Interviewer: The target is a nucleic acid-binding protein from Verrucomicrobiae: MNFVLDSSLALAFVLEDEAAPATDQILDTLGQGARALVPALWRWEVANVLVLAERRKRISSAAAHRHLAHLKSLPIEVDETALEEAWSATHLLAHKHKLTSYDAAYLEMAIRHGLALGSLDVELRSAAKVEQVPLLPAKLARQ

The starting minibinder is: MSPEEKERAFKRNLLFVAFELQQRIAAAGGLMSPEEIYRAALEIMKVALTDEQLAEARRRYGLR

The predicted pose of the binder on its target:
């Protein structure tokens, strides 16, 4: 089953201090034939988080390189239409839910494709609930 | 790391090796079943595994 993948969930697949049973189970679905759908901005967003994590010494340079290689290996498709919505549907969703345009892009894709939204971001998940978009994981891990 | 955390880390590593294999196979125009992919991934990982880790992986994935 396909789903929209944001950077927060993707990073939980590779950052050991963010790994959890619920996110590992979602990663396993990709190994079982599910495919992730992302906007093009996802690649820059993920790269930026890893650059900052390295500068803050949360991870080593070797780990950052490895994490990028792992994320590159995932069965991910880029939705080219997401860029076309940046100044229309996505802008309206960002305004309605007080999201950044970057976060709203994930929500817009989930709505347009009728897919669940994979995210650990509390504000984005709250907006998804209002829009009746299913969430992955269904509940956030507390531990 | 707890035993549960070590097991999840092993599964993540296995999954990422499998993702890389699947990507390379697809790029070459080939197909492999999920079982064939995971079996090949485990063979690649043997270099990095202890005998105990290998025995556990074979048991959990039904590989003798």
């Amino acid at each position: 089953m396909n789903f929209v993948l944001d950077s927060s969930l993707a990073l939980a697949f590779v950052l050991e201090d963010e790994a959890a049973p619920a996110t590992d189970q979602i990663l396993d679905t990709l190994g079982q034939g599910a495919r992730a759908l992302v906007p093009a901005l996802w690649r820059w967003e993920v790269a930026n988080v890893l650059v900052l994590a390295e500068r803050r010494k949360r991870i080593s340079s070797a780990a950052a390189h490895r994490h990028l290689a792992h994320l590159k290996s995932l069965p991910i498709e880029v939705d080219e239409t997401a860029l076309e919505e940046a100044w229309s549907a996505t802008h309206l969703l960002a305004h309605k839910h007080k999201l950044t345009s970057y976060d709203a892009a994930y929500l817009e894709m989930a709505i347009r494709h009728g897919l669940a939204l994979g995210s650990l971001d509390v504000e984005l998940r709250s907006a998804a609930k209002v829009e009746q978009v299913p969430l992955l994981p269904a509940k956030l891990a507390r531990q | 790391m707890s035993p549960e955390e070590k097991e999840r880390a092993f599964k993540r590593n296995l999954l990422f090796v499998a993702f890389e294999l699947q990507q390379r196979i697809a790029a070459a125009g080939g197909l492999m079943s999920p079982e064939e992919i995971y079996r090949a991934a485990l063979e690649i990982m043997k270099v990095a595994l202890t005998d105990e880790q290998l025995a556990e992986a074979r048991r959990r994935y039904g590989l003798r």

Designer: All structures and binding effects here, however plausible, are computed rather than measured.

Interviewer: Should I prioritize mutating the binder's Arg8 to Trp, in helix 1?

Designer: No, predicted binding falls. Neither the variant nor the starting design, our reference, docks reliably, so contacts cannot say why.

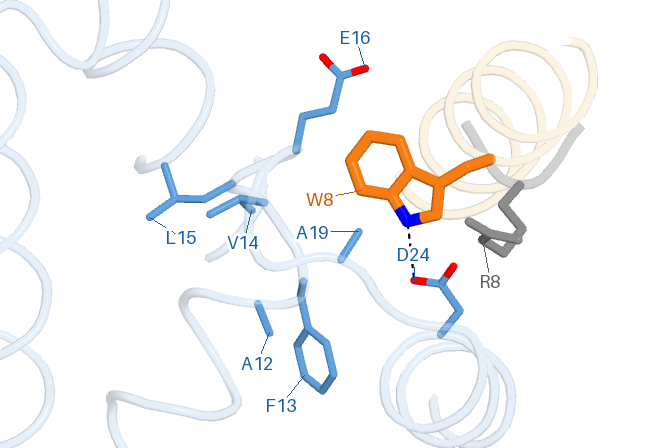
Arg8 to Trp near target Glu16 and Asp24, with the old side chain gray, the new one orange and target residues blue. Throughout, dashed lines are the polar contacts of just the one model drawn; the text goes by what most predictions agree on, which may be fewer bonds.

Interviewer: Is Leu15 to Asn, in the same helix, likely to strengthen binding?

Designer: No, it is predicted to be about neutral, and the binder's placement stays uncertain.

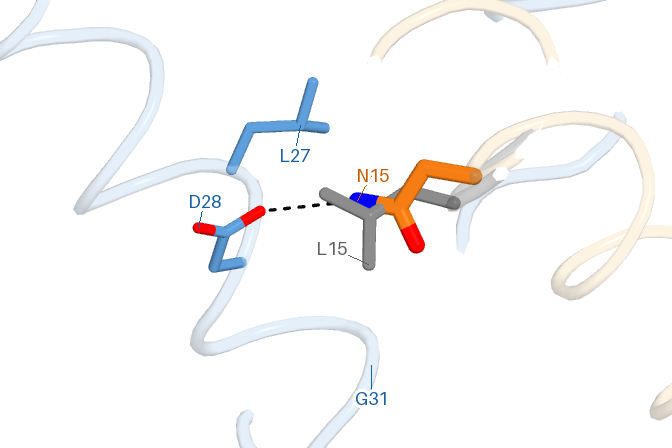
Leu15 to Asn, with target Leu27, Asp28 and Gly31.

Interviewer: Does Arg12 to Glu, also in helix 1, gain or lose affinity?

Designer: It loses predicted affinity. Reversing the charge may matter, but there is no dependable pose to show how.

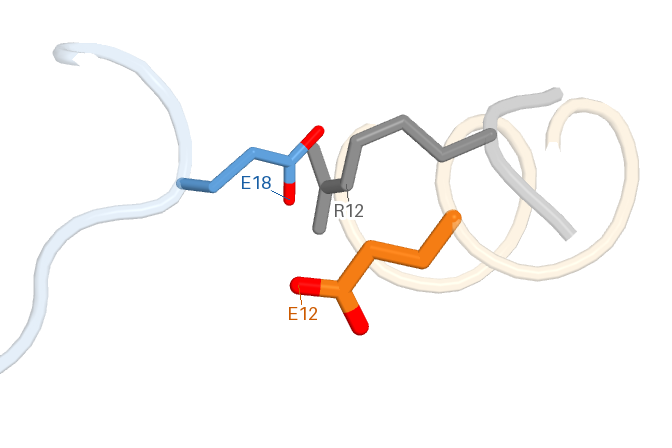
Arg12 to Glu, with target Glu18 and the old binder overlaid on the new pose.

Interviewer: Does Phe19 to Ile, further along that helix, deserve priority?

Designer: No, computed binding drops. The aromatic ring may be useful, though the docking remains unresolved.

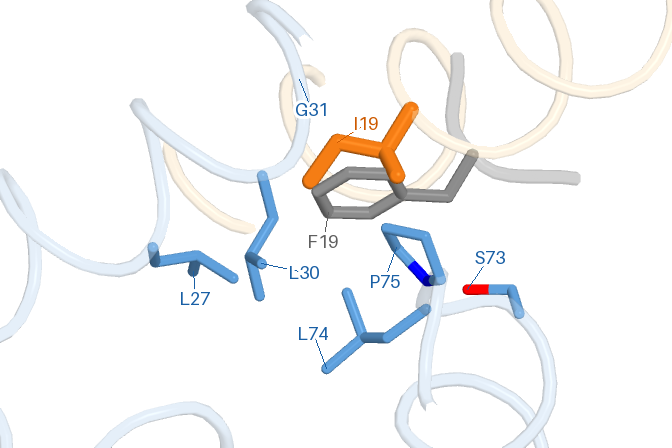
Phe19 to Ile, with target Leu27, Leu30, Leu74 and Pro75.

Interviewer: Would Phe16 to Ser, a turn earlier, strengthen binding?

Designer: No, it is expected to weaken it. Losing a large hydrophobic side chain could be why, but neither pose is trustworthy.

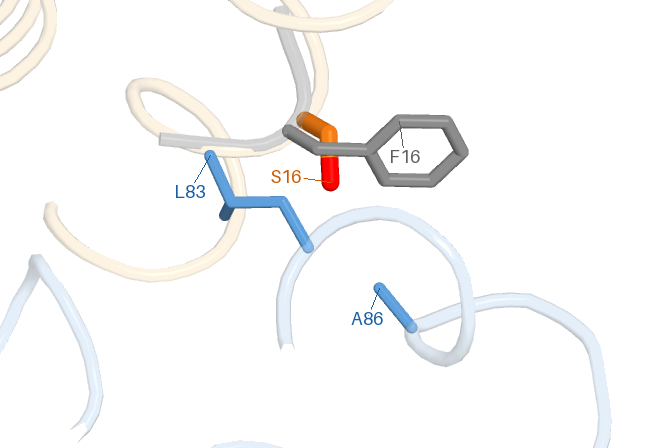
Phe16 to Ser, with target Leu83 and Ala86 and the old binder overlaid on the new pose.

Interviewer: Does Phe16 to Leu gain or lose affinity?

Designer: Neither; modelled affinity is roughly conserved, still without a settled pose. Set beside serine, this suggests that hydrophobic bulk matters here.

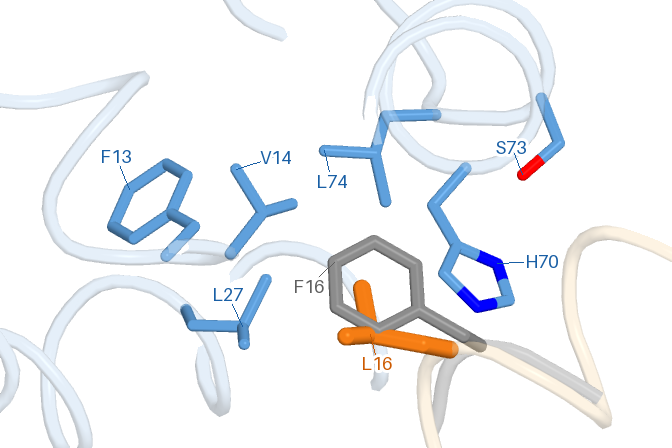
Phe16 to Leu, with target Phe13, Val14, Leu27 and Leu74.

Interviewer: Should I prioritize Ala18 to Gln, in helix 1?

Designer: The reference is still the starting design, so Ala18's contacts are unknown. Yes, predicted binding rises greatly, and this becomes the reference. The binder now has a defined pose, yet Gln18 only grazes target Gly31, which hardly explains so large a gain.

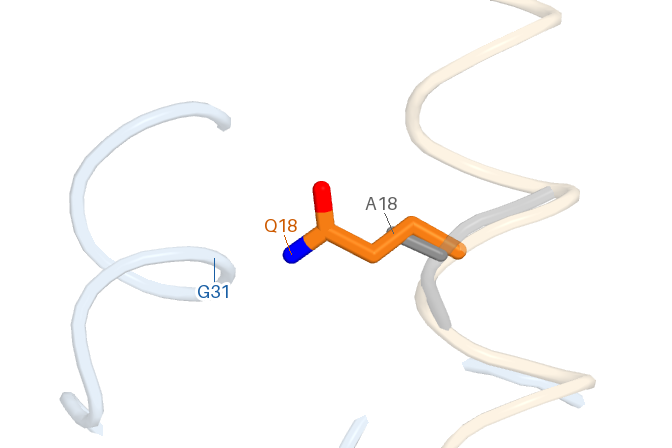
Ala18 to Gln, with target Gly31.

Interviewer: Is Gln23 to Lys likely to help?

Designer: Gln23, in helix 1, rests against target Ser73 and hydrogen-bonds to the backbone of Ser73 and Leu74. Yes, stronger binding is predicted, and the mutation is kept. Lys23 still meets Ser73 but bonds to the backbone of target Lys72 and Leu74. Its positive charge probably suits the carbonyls exposed where that target helix ends.

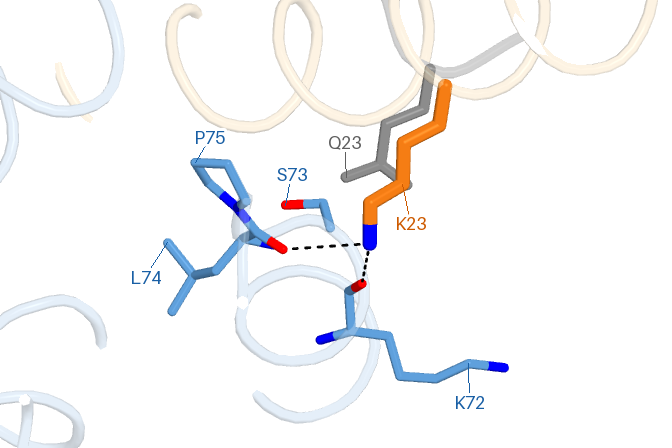
Gln23 to Lys, with target Lys72, Ser73 and Leu74.

Interviewer: How does Glu20 to Asp affect affinity?

Designer: Glu20, in helix 1, only brushes target Ser73. Computed affinity is about the same, so the reference stands. The shorter Asp20 is equally peripheral, which may be why.

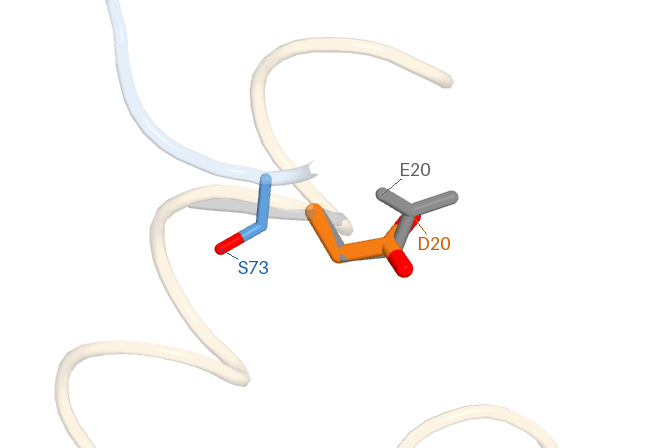
Glu20 to Asp, with target Ser73.

Interviewer: Is Asn13 to Gly worth prioritizing?

Designer: Asn13, in helix 1, lies against target His70. Not particularly; predicted binding hardly moves, and Asn13 stays. Glycine makes no lasting contact, suggesting that this packing is dispensable.

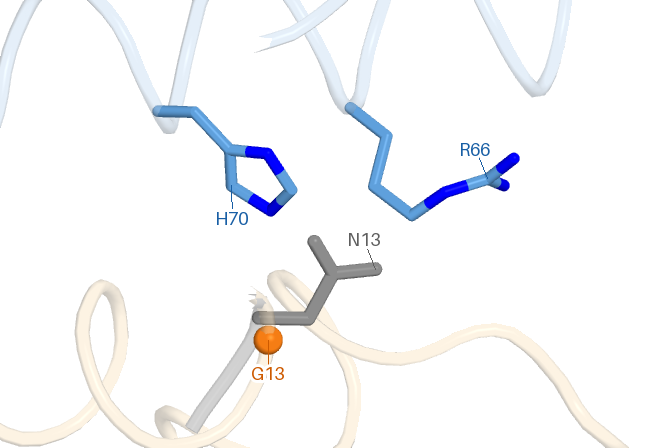
Asn13 to Gly, with target Arg66 and His70.

Interviewer: Is Arg12 to Leu likely to strengthen binding?

Designer: Arg12 now forms salt bridges with target Glu16 and Asp24 and leans on Leu27. No, binding is predicted to be far weaker. The variant has no reliable pose, plausibly because leucine cannot pair with those acids.

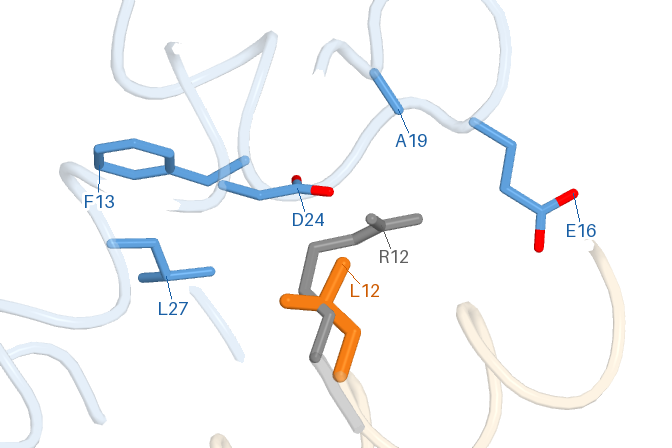
Arg12 to Leu, with target Glu16, Asp24 and Leu27.

Interviewer: Does Ala48 to Met, in helix 2, gain or lose affinity?

Designer: Ala48 hydrogen-bonds through its backbone to target His70. The variant gains predicted affinity and becomes the reference. Met48 keeps that bond and packs against target Ala69 and His70, while binder Asn13 loses its His70 contact. The longer side chain probably buries surface that alanine cannot reach.

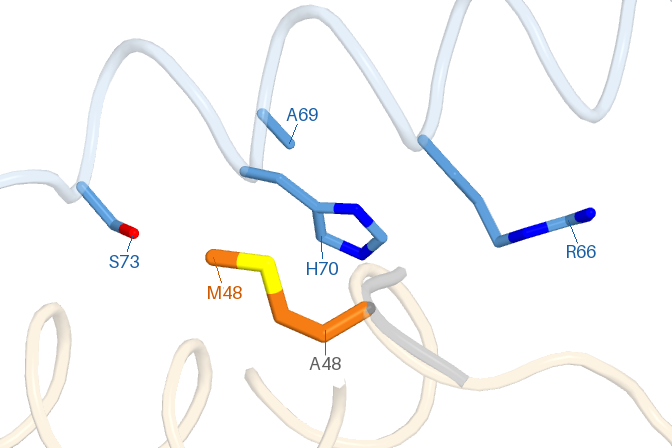
Ala48 to Met, with target Ala69 and His70.

Interviewer: Should I prioritize Gln18 to Tyr?

Designer: In this reference, Gln18 hydrogen-bonds to the backbone of target Gly31. There is no particular reason to: modelled binding is essentially unchanged, so Gln18 stays. Tyrosine merely skims Gly31, suggesting that the bond is not essential.

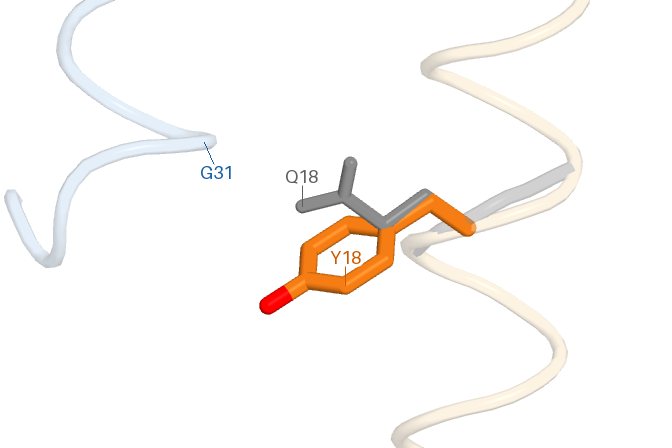
Gln18 to Tyr, with target Gly31.

Interviewer: Would Arg12 to Pro strengthen binding?

Designer: At this step, Arg12 packs against target Asp24 and Leu27, with a salt bridge to Asp24. No, it is expected to weaken binding sharply. Proline scarcely reaches target Phe13, Asp24 and Leu27. Binder Ala9 and Asn13 gain contacts, but Gln18, Lys23 and Thr50 lose some. The missing charge and a strained helix are both plausible causes.

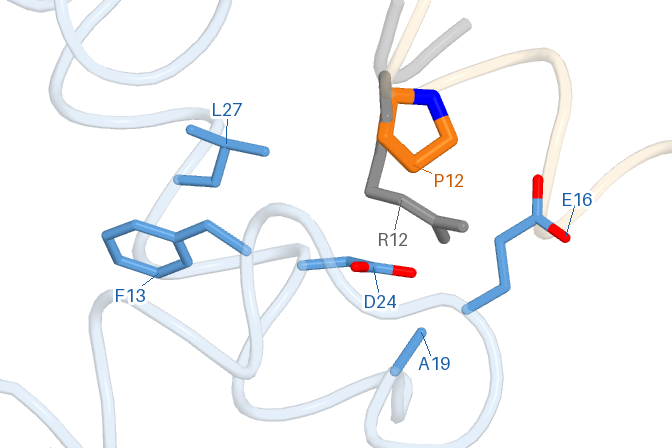
Arg12 to Pro, with target Phe13, Asp24 and Leu27.

Interviewer: Does Arg12 to Tyr gain or lose affinity?

Designer: Against the same arginine, paired with target Asp24, it loses a great deal of predicted affinity. Tyr12 packs against target Phe13 and Leu27 and hydrogen-bonds to Asp24 and the Phe13 backbone. However, binder Phe16 loses target Phe13 and Val14, and binder Gln18 loses its hydrogen bond. Neutral contacts apparently cannot replace the salt bridge.

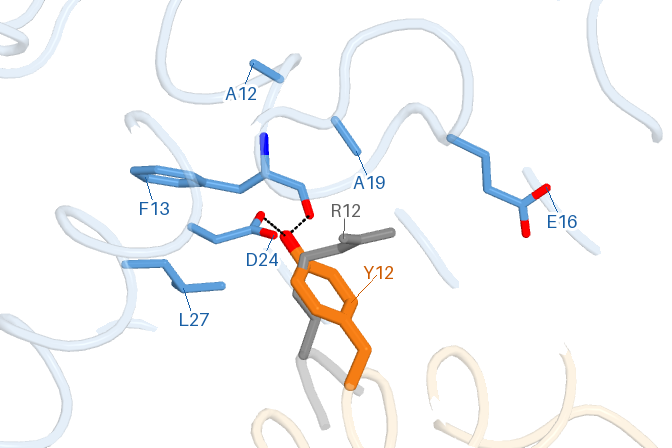
Arg12 to Tyr, with target Phe13, Asp24 and Leu27.

Interviewer: Should I prioritize Arg8 to Trp on the current reference?

Designer: Arg8 lightly touches target Pro21 and Asp24. No, computed binding falls. Trp8 finds no steady contact, binder Arg12 loses its packing against Asp24, and binder Gln18 and Lys23 lose bonds to target Gly31 and Ser73. A positive charge near Asp24 may help even without close contact.

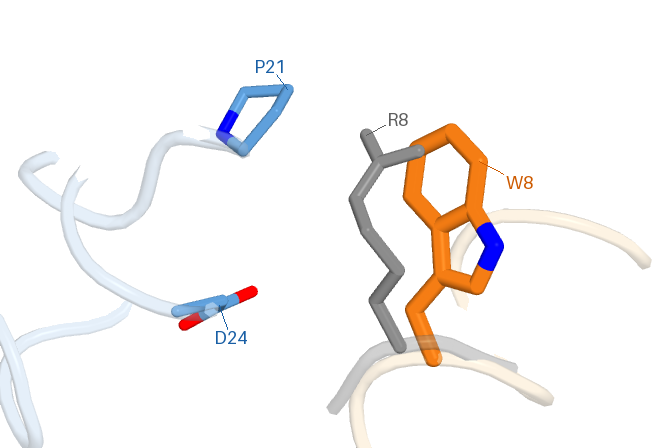
Arg8 to Trp, with target Pro21 and Asp24.

Interviewer: Is Leu15 to Arg likely to strengthen binding?

Designer: Leu15 sits against target Leu27. No, weaker binding is predicted. Arg15 keeps that contact and adds packing and a salt bridge with target Asp28, but binder Arg12 no longer packs against Asp24. Asparagine was tolerated in the starting design, so arginine's length or charge may be the trouble, more than polarity itself.

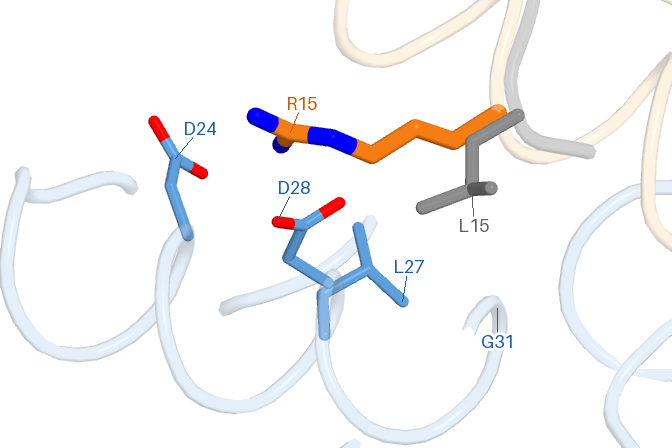
Leu15 to Arg, with target Asp24, Leu27 and Asp28.

Interviewer: Does Phe19 to Val gain or lose affinity?

Designer: Phe19 nestles among target Leu27, Leu30, Gly31, Ser73, Leu74 and Pro75. The variant loses modelled affinity. Valine only grazes Gly31, Ser73 and Pro75, and binder Lys23 loses its Ser73 packing and Leu74 bond. Like isoleucine earlier, it is probably too short to fill this hollow.

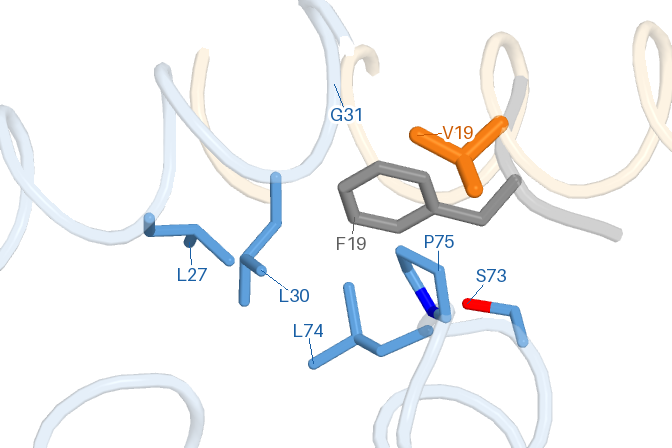
Phe19 to Val, with target Leu27, Leu30, Gly31, Ser73, Leu74 and Pro75.

Interviewer: Which design comes out best overall?

Designer: The one combining Ala18 to Gln, Gln23 to Lys and Ala48 to Met. Its interface is confidently modelled, and it is predicted to bind far better than the start: MSPEEKERAFKRNLLFVQFELQKRIAAAGGLMSPEEIYRAALEIMKVMLTDEQLAEARRRYGLR

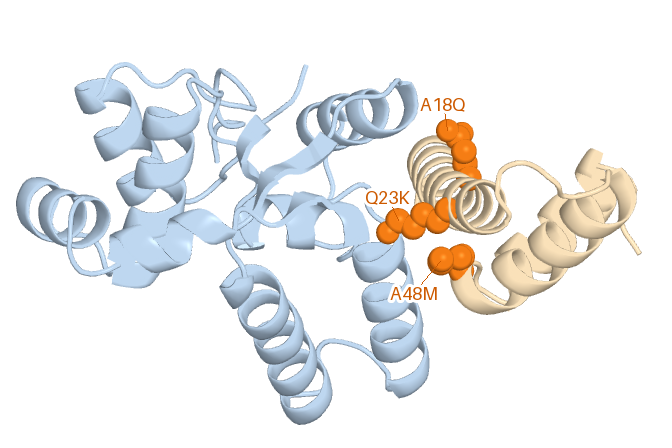
The final complex, with the target pale blue, the binder pale orange and the mutated side chains as orange spheres.

Interviewer: What does this target want from a binder?

Designer: The predictions favor a hydrophobic helix face flanked by positive charges. At its center, binder Phe19 supplies a large ring for the hollow around target Leu27, Leu30 and Leu74. Binder Phe16 covers target Phe13 and Val14, where leucine may also serve, and binder Leu15 meets target Leu27. On the flanks, Arg12 pairs with target Asp24, and Lys23 bonds to the target backbone from Lys72 to Leu74.

They also favor glutamine or tyrosine over alanine at binder position 18, and methionine at 48 against target Ala69 and His70. The binder's loop residue Thr50 rests on target Arg66, though its importance is untested.

The predictions argue against replacing Arg12, shrinking Phe19, or placing serine at 16, tryptophan at 8 or arginine at 15. New hydrogen bonds or salt bridges may not pay off when existing contacts are lost along the way.